Biochemist: The target is a YbaK/aminoacyl-tRNA synthetase-associated domain-containing protein: MNTQDLYENNIKLLKSLNVQFKECTSEPVLSYETAEKVRKEFGLTGTESKSLFLKAKDGKYYMFVSVEGKRADFEKIKDKLGVKISVASQEELKSQTGCEPYCAIPFGYPKEITILIDPEIYNQQKFIFSPGPTEKTIEIAGKDVEIIFSALPNNKIRL

The starting design is a 75-residue minibinder: EELSEEEEEELILRALLEDQQPFRGKERAVEELEDLAKEYPDYGELSDTLEKIKGMSPEEFEAYVEEMRKEAEED

The two are predicted to dock like this:
Amino acid sequence: MNTQDLYENNIKLLKSLNVQFKECTSEPVLSYETAEKVRKEFGLTGTESKSLFLKAKDGKYYMFVSVEGKRADFEKIKDKLGVKISVASQEELKSQTGCEPYCAIPFGYPKEITILIDPEIYNQQKFIFSPGPTEKTIEIAGKDVEIIFSALPNNKIRL
Amino acid sequence: EELSEEEEEELILRALLEDQQPFRGKERAVEELEDLAKEYPDYGELSDTLEKIKGMSPEEFEAYVEEMRKEAEED
């Protein structure tokens, strides 16, 4: 699985659910300056997603999905899962999900990855995320976030 | 509010490891550690880590972060 496969999975899911989305194409978003330029150029006002790829001591993989500015609460996650977790390597991120290093995304990766959901993602007016490729940015209405996550084949744990 | 040594280390690790953005780098980690050092001014590990990473090249920073990740994984 590569970033193009992730992109196709994202677009197919959004279309199949009749979720309206704004898709922006830009130079690769590899700096804060470029991210700000994209938001300004395309009039994006939504909250940016944040994803963190985790590995549990039992070898299972999790994607923590939240919003920019919030930190993962590792103690809460450990209590919820009953097992210690740590940040997975960038090599594991790429091999297990197809994401580029440092480019974890909220959905579209294999169903074997369990998603740890910060429910704050459901409280946004609009939600901004990457569908894989660094040249693509998607914005959706906040009301559609739960529709998307409910439809995913991945196991989901609400934090 | 007081931090145990373990809590201080966890705050440092989260500052170093938590940003999975394409432009994750030393500058983001520096910003987060600066904020933590303001909140916890009497904790030397925070300020020592901040000074250390400010002096690193991008390659040195990536190697350092991977070393810290491996240590935390083994703990």

Where do they meet?

Structural biologist: The binder's first helix lies against target Lys50, Leu52, Arg71, Ala72 and Val87, a mix of positive charge, nonpolar surface and exposed backbone. Its fourth helix and tail reach target Lys55, Lys57 and Lys84. All structures and outcomes here come from computing and comparing predicted interfaces, not from measurement.

Biochemist: What happens with Gln20 to Glu and Glu32 to Arg?

Structural biologist: Gln20 hydrogen-bonds to target Gln90, and Glu32 forms a salt bridge with target Arg71. The design ranks far lower, with no reliable placement on the target. Arg32 may repel that arginine, but neither swap is tested alone.

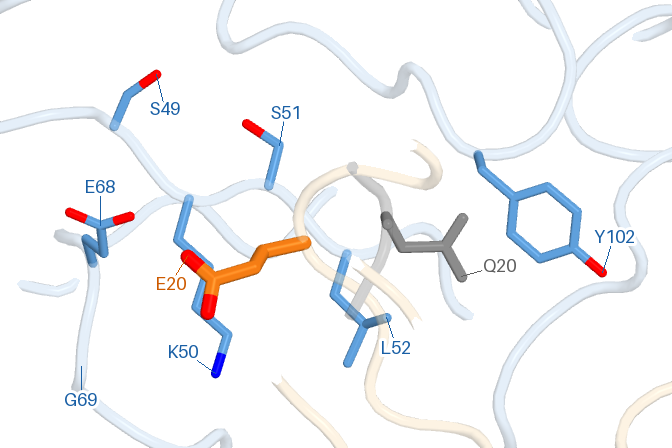
Gln20 to Glu near target Lys50, Leu52 and Tyr102, with the old side chain gray, the new one orange and target residues blue. Each close-up shows one of several predicted models, with close polar atoms joined by dashes; the description keeps to bonds found in a majority of the models.

Biochemist: And Arg14 to Glu with Pro22 to Ile?

Structural biologist: Arg14 hydrogen-bonds to the backbone of target Ala72, while Pro22 rests on target Cys103. This ranks higher and becomes the working design. Glu14 meets target Phe74, Ile22 meets target Lys50, and binder Gln21 gains a hydrogen bond to target Phe53's backbone. Either a better charge match or removing proline from the helix could explain it.

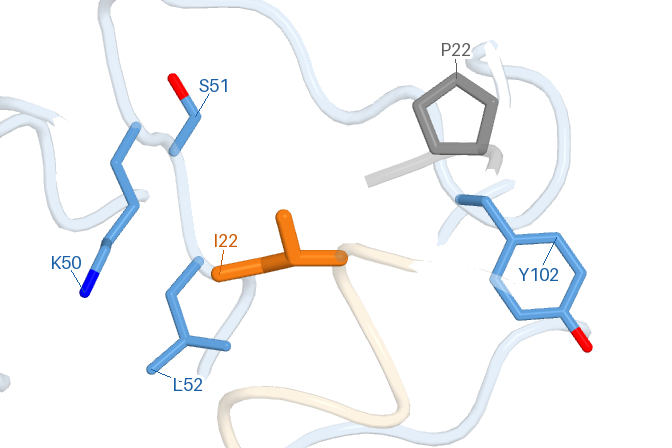
Pro22 to Ile beside target Lys50 and Leu52, with the old binder laid onto the new pose.

Biochemist: What about Glu9 to Ile and Ile22 to Phe?

Structural biologist: Glu9 has no lasting target contact; Ile22 lies against target Lys50. The modelled interaction gets weaker. Phe22 meets target Tyr32, the binder shifts, and its Gln21 loses the bond to target Phe53. The ring may be too bulky here, though the other swap could contribute.

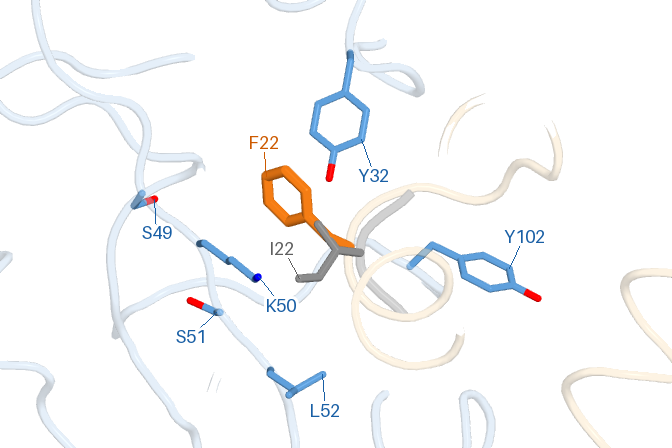
Ile22 to Phe among target Tyr32, Lys50 and Tyr102.

Biochemist: Glu14 to Met?

Structural biologist: Glu14 touches target Phe74. The design ranks better, so Met14 is carried forward. It touches the same ring, which plausibly suits a nonpolar neighbor. Binder Ile22 also reaches target Tyr32, and binder Arg28 pairs with target Glu33.

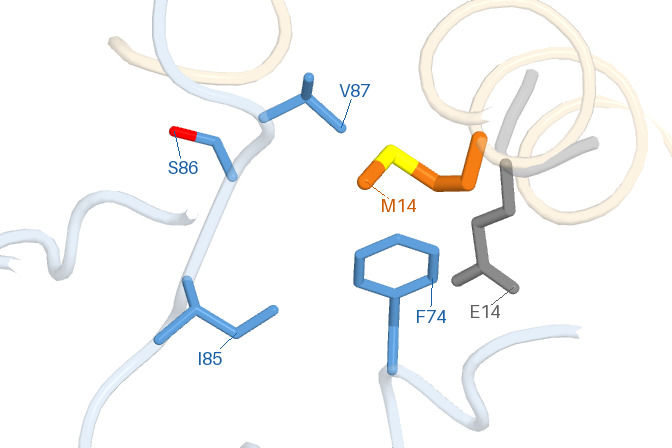
Glu14 to Met beside target Phe74 and Val87.

Biochemist: How does Phe23 to Pro fare?

Structural biologist: Phe23, in the loop after the first helix, only grazes target Tyr102. The design ranks much worse. Proline settles against that tyrosine, but the pose moves, and binder Glu18 and Asp19 lose their salt bridges to target Arg71. Proline's restricted backbone probably distorts the loop.

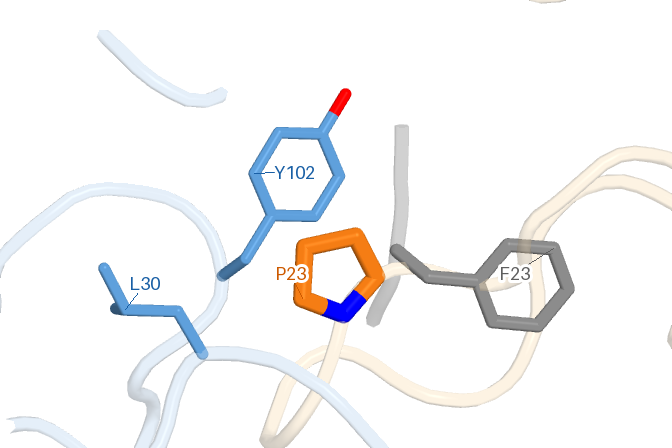
Phe23 to Pro near target Leu30 and Tyr102.

Biochemist: And Glu18 to Gln?

Structural biologist: Glu18 pairs with target Lys50 and Arg71, contacts target Leu52 and Phe74, and hydrogen-bonds to target Ala72's backbone. The modelled interaction gets far weaker. Glutamine hydrogen-bonds to target Lys50 and Ala72 but cannot form salt bridges. Since its size is similar, the missing charge is the likely cause.

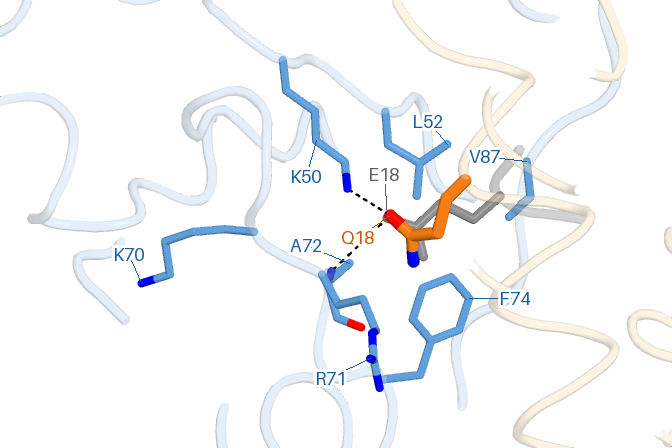
Glu18 to Gln among target Lys50, Arg71 and Ala72.

Biochemist: What of Glu18 to Asp with Asp19 to Glu?

Structural biologist: Both original acids pair with target Arg71, and Glu18 also with target Lys50. This ranks far lower. In a shifted pose, Asp18 keeps only the lysine, while Glu19 hydrogen-bonds to target Tyr32. Total charge is unchanged, suggesting that each acid's reach matters.

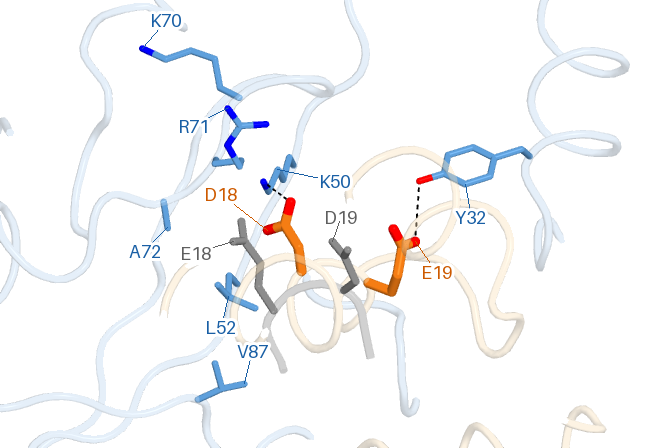
Glu18 to Asp and Asp19 to Glu near target Tyr32, Lys50 and Arg71.

Biochemist: Glu74 to Asp?

Structural biologist: Glu74, in the fourth helix, hydrogen-bonds through its backbone to target Lys57. The ranking is about level, and the working design stays. Aspartate keeps that bond, which presumably depends little on side-chain length.

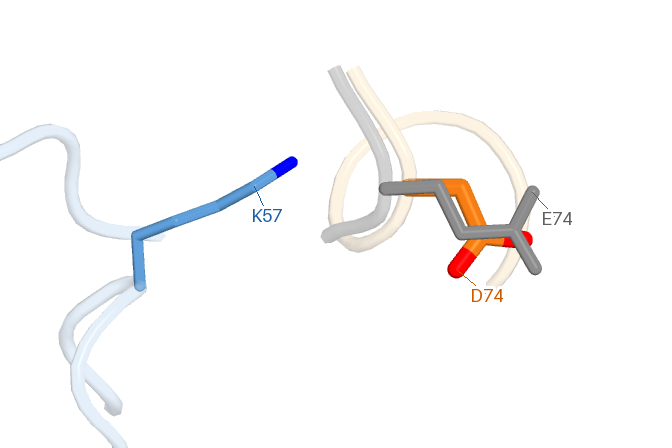
Glu74 to Asp beside target Lys57.

Biochemist: How about Leu17 to Lys and Gln21 to Trp?

Structural biologist: Both original residues touch target Val87. Gln21 also lies against target Leu52 and hydrogen-bonds to the target backbone at Phe53 and Ala88. The design ranks far worse, and no dependable pose emerges. A charge against valine, an oversized ring replacing those bonds, or both could be responsible.

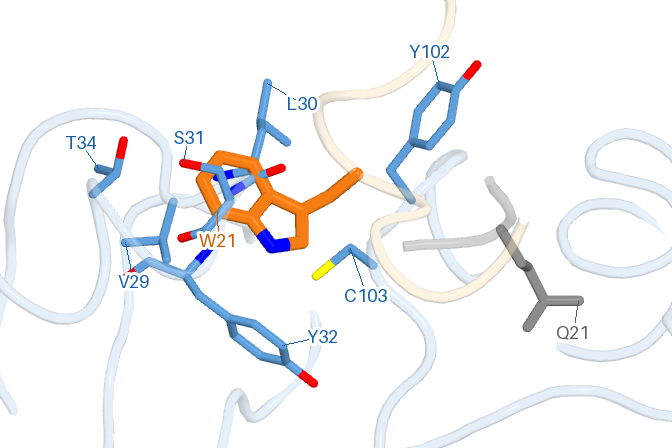
Gln21 to Trp laid onto the earlier pose, near target Leu30, Tyr32 and Tyr102.

Biochemist: Glu2 to Asn?

Structural biologist: Glu2, at the binder's amino end, has no persistent target partner. The ranking hardly moves, and the swap is not kept. Asparagine finds no partner either, probably being too distant.

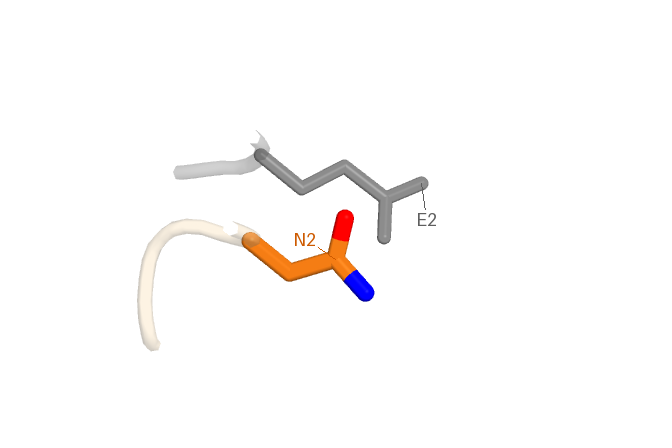
Glu2 to Asn, with no target residue close enough to draw.

Biochemist: What about Glu18 to Met with Glu73 to Leu?

Structural biologist: Glu18 bridges target Lys50 and Arg71; Glu73 pairs with target Lys55 but sits near the like-charged target Glu92. The modelled interaction becomes much weaker. The binder shifts, with Met18 only brushing target Leu52 and Ala72, although Leu73 contacts target Lys55, Lys57, Ile85 and Ser86. Lost salt bridges at either position may outweigh that packing.

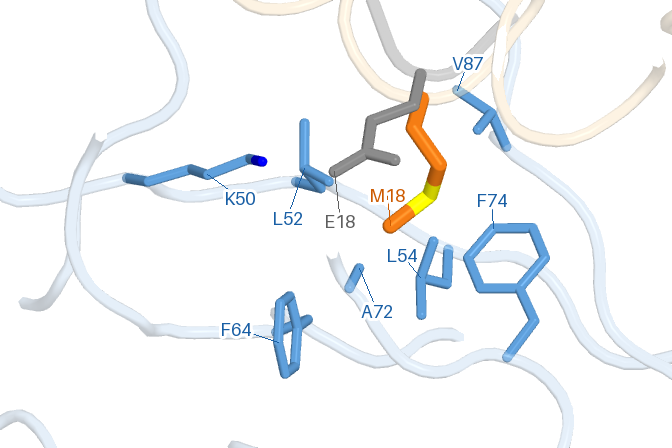
Glu18 to Met among target Lys50, Leu52 and Ala72.

Biochemist: And Ile22 to Pro with Glu32 to Gln?

Structural biologist: Ile22 contacts target Tyr32 and Lys50, while Glu32 now just skims target Arg71. This ranks much lower. Pro22 lies against target Leu30, Tyr102 and Cys103, Gln32 has no stable partner, and binder Glu18 and Asp19 lose their bridges to target Arg71. Proline may reposition the helix, though its effect isn't isolated.

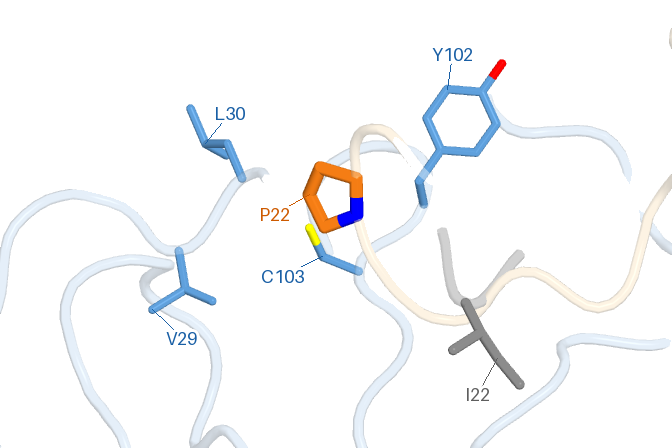
Ile22 to Pro near target Leu30, Tyr102 and Cys103, with the old binder laid onto the new pose.

Biochemist: Gln21 to Leu?

Structural biologist: Gln21 hydrogen-bonds to the target backbone at Phe53 and Ala88 amid nonpolar side chains. The design ranks far worse. Leucine retains only the contact with target Val87, and the bridges from binder Glu18 and Asp19 to target Arg71 disappear. This spot apparently needs an amide to satisfy the backbone, despite its greasy surroundings.

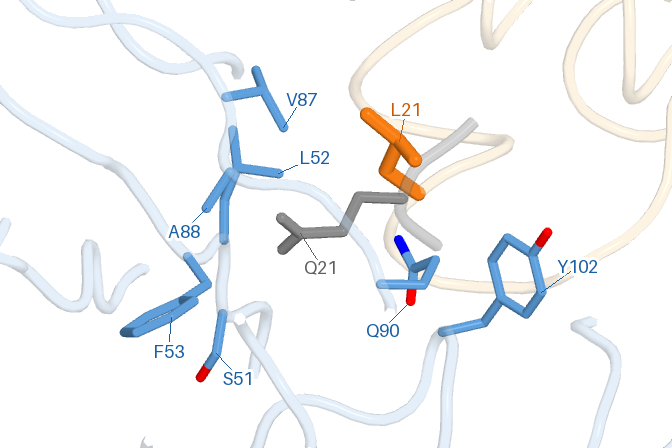
Gln21 to Leu among target Phe53, Val87 and Ala88.

Biochemist: What do Gln20 to Asn and Ile22 to Asn do?

Structural biologist: Gln20's backbone bonds to target Gln90, and Ile22 touches target Tyr32 and Lys50. The design ranks about the same, so neither swap is adopted. Asn20 preserves the backbone bond, while Asn22 makes only glancing contacts. Nonpolar packing at 22 seems dispensable, although a new hydrogen bond from binder Glu62 to target Tyr102 may compensate.

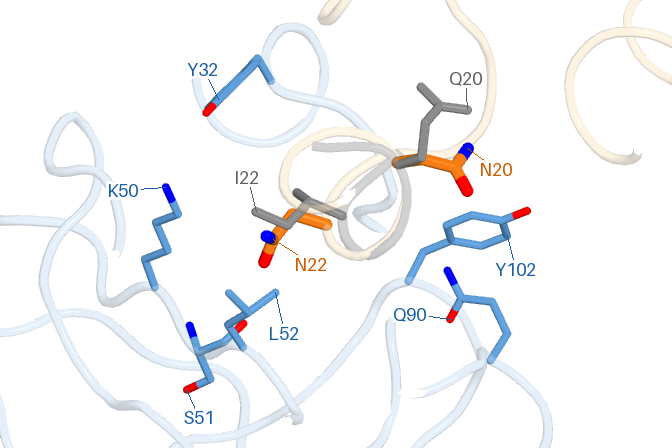
Gln20 to Asn and Ile22 to Asn near target Tyr32, Lys50 and Gln90.

Biochemist: And Met14 to Glu with Ala15 to Gly?

Structural biologist: Met14 rests on target Phe74, and Ala15's backbone hydrogen-bonds to target Arg71. The modelled interaction gets stronger, making this the working design. Both contacts persist. Only Gly15 distinguishes it from the earlier Glu14 working design, which points to glycine as the useful change. The contacts don't show why; perhaps losing the methyl eases the fit against that arginine.

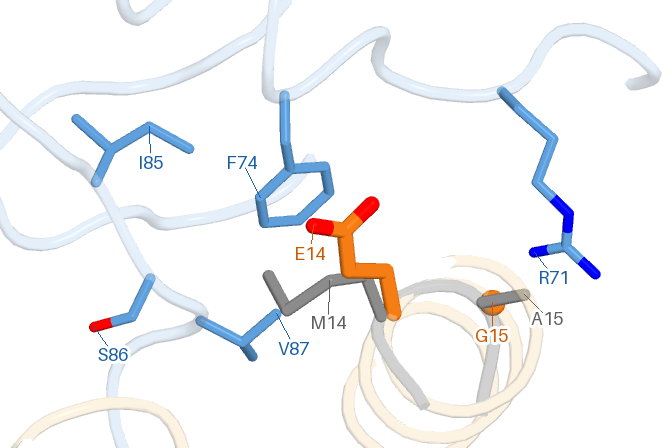
Met14 to Glu and Ala15 to Gly beside target Arg71 and Phe74.

Biochemist: Leu11 to Arg with Phe23 to Pro?

Structural biologist: Leu11 makes no consistent target contact, and Phe23 now leans on target Tyr32. The design ranks far lower, without a trustworthy pose. That fits proline's earlier effect, though Arg11 may add to it.

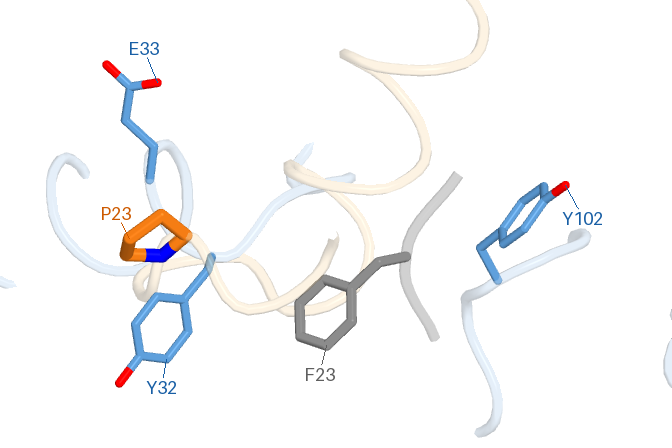
Phe23 to Pro laid onto the earlier pose, near target Tyr32, Glu33 and Tyr102.

Biochemist: What about Glu18 to Gln together with Phe23 to Pro?

Structural biologist: Glu18 pairs with target Lys50 and Arg71, and Phe23 touches target Tyr32. The modelled interaction is much weaker. Gln18 has hydrogen bonds but no salt bridges, Pro23 scarcely reaches target Leu30, and the binder moves. Each swap is costly alone, so both probably contribute.

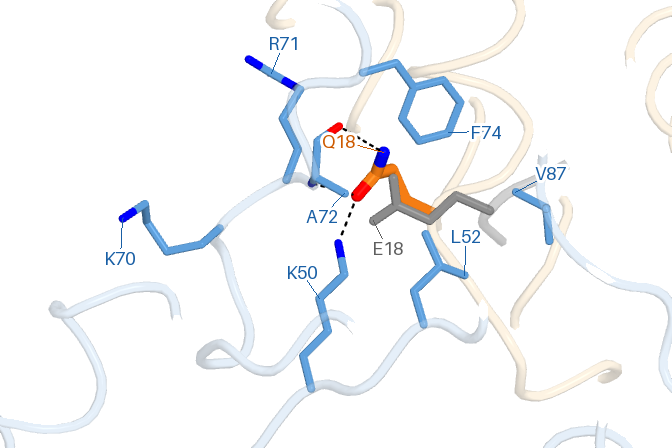
Glu18 to Gln beside target Lys50, Arg71 and Ala72.

Biochemist: And Ile12 to Leu with Gln21 to Phe?

Structural biologist: Ile12 has no regular target partner; Gln21 bonds to the backbone of target Phe53 and Ala88. This ranks far worse, and its placement is uncertain. Phenylalanine's side chain cannot make those bonds, a likely cause given the leucine result.

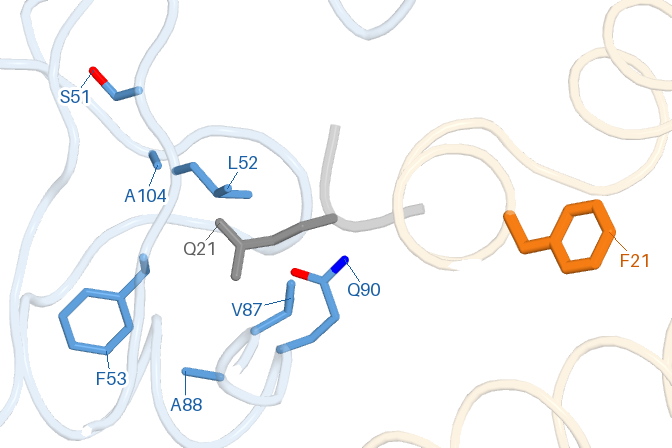
Gln21 to Phe laid onto the earlier pose, among target Phe53, Val87 and Ala88.

Biochemist: Which design ranks highest overall?

Structural biologist: The one carrying Arg14 to Glu, Ala15 to Gly and Pro22 to Ile. It ranks far better than the start, with a confidently predicted interface: EELSEEEEEELILEGLLEDQQIFRGKERAVEELEDLAKEYPDYGELSDTLEKIKGMSPEEFEAYVEEMRKEAEED

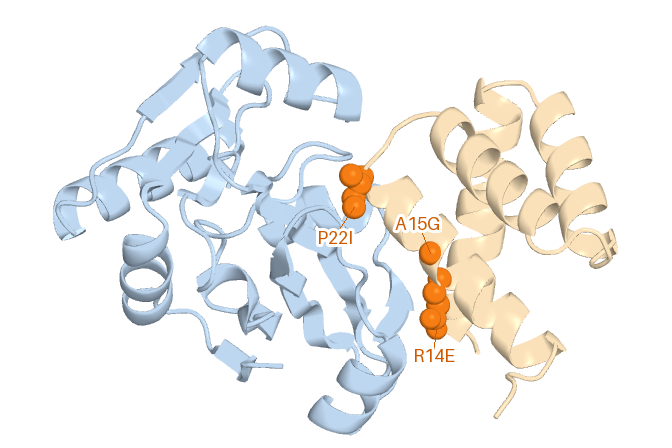
The final complex, with the target pale blue, the binder pale orange and side chains that differ from the start as orange spheres.

Biochemist: So what does this target want from a binder?

Structural biologist: The predictions favor two anchors on the first helix. Glu18 has the charge and reach to bridge target Lys50 and Arg71, supported by binder Asp19. Gln21 offers an amide to the target backbone at Phe53 and Ala88.

Around them, they favor glycine at binder position 15 and accept methionine or glutamate at 14, against target Phe74. Position 22 accommodates isoleucine or asparagine. Binder Leu17 and Arg69 contact target Val87, and binder Glu32 and Glu73 pair with target Arg71 and Lys55 respectively, though none of these is tested alone.

The predictions disfavor neutralizing Glu18, making position 21 hydrophobic and putting proline at 23. On the less certain evidence of paired swaps, they also disfavor shortening Glu18 and placing proline or phenylalanine at 22.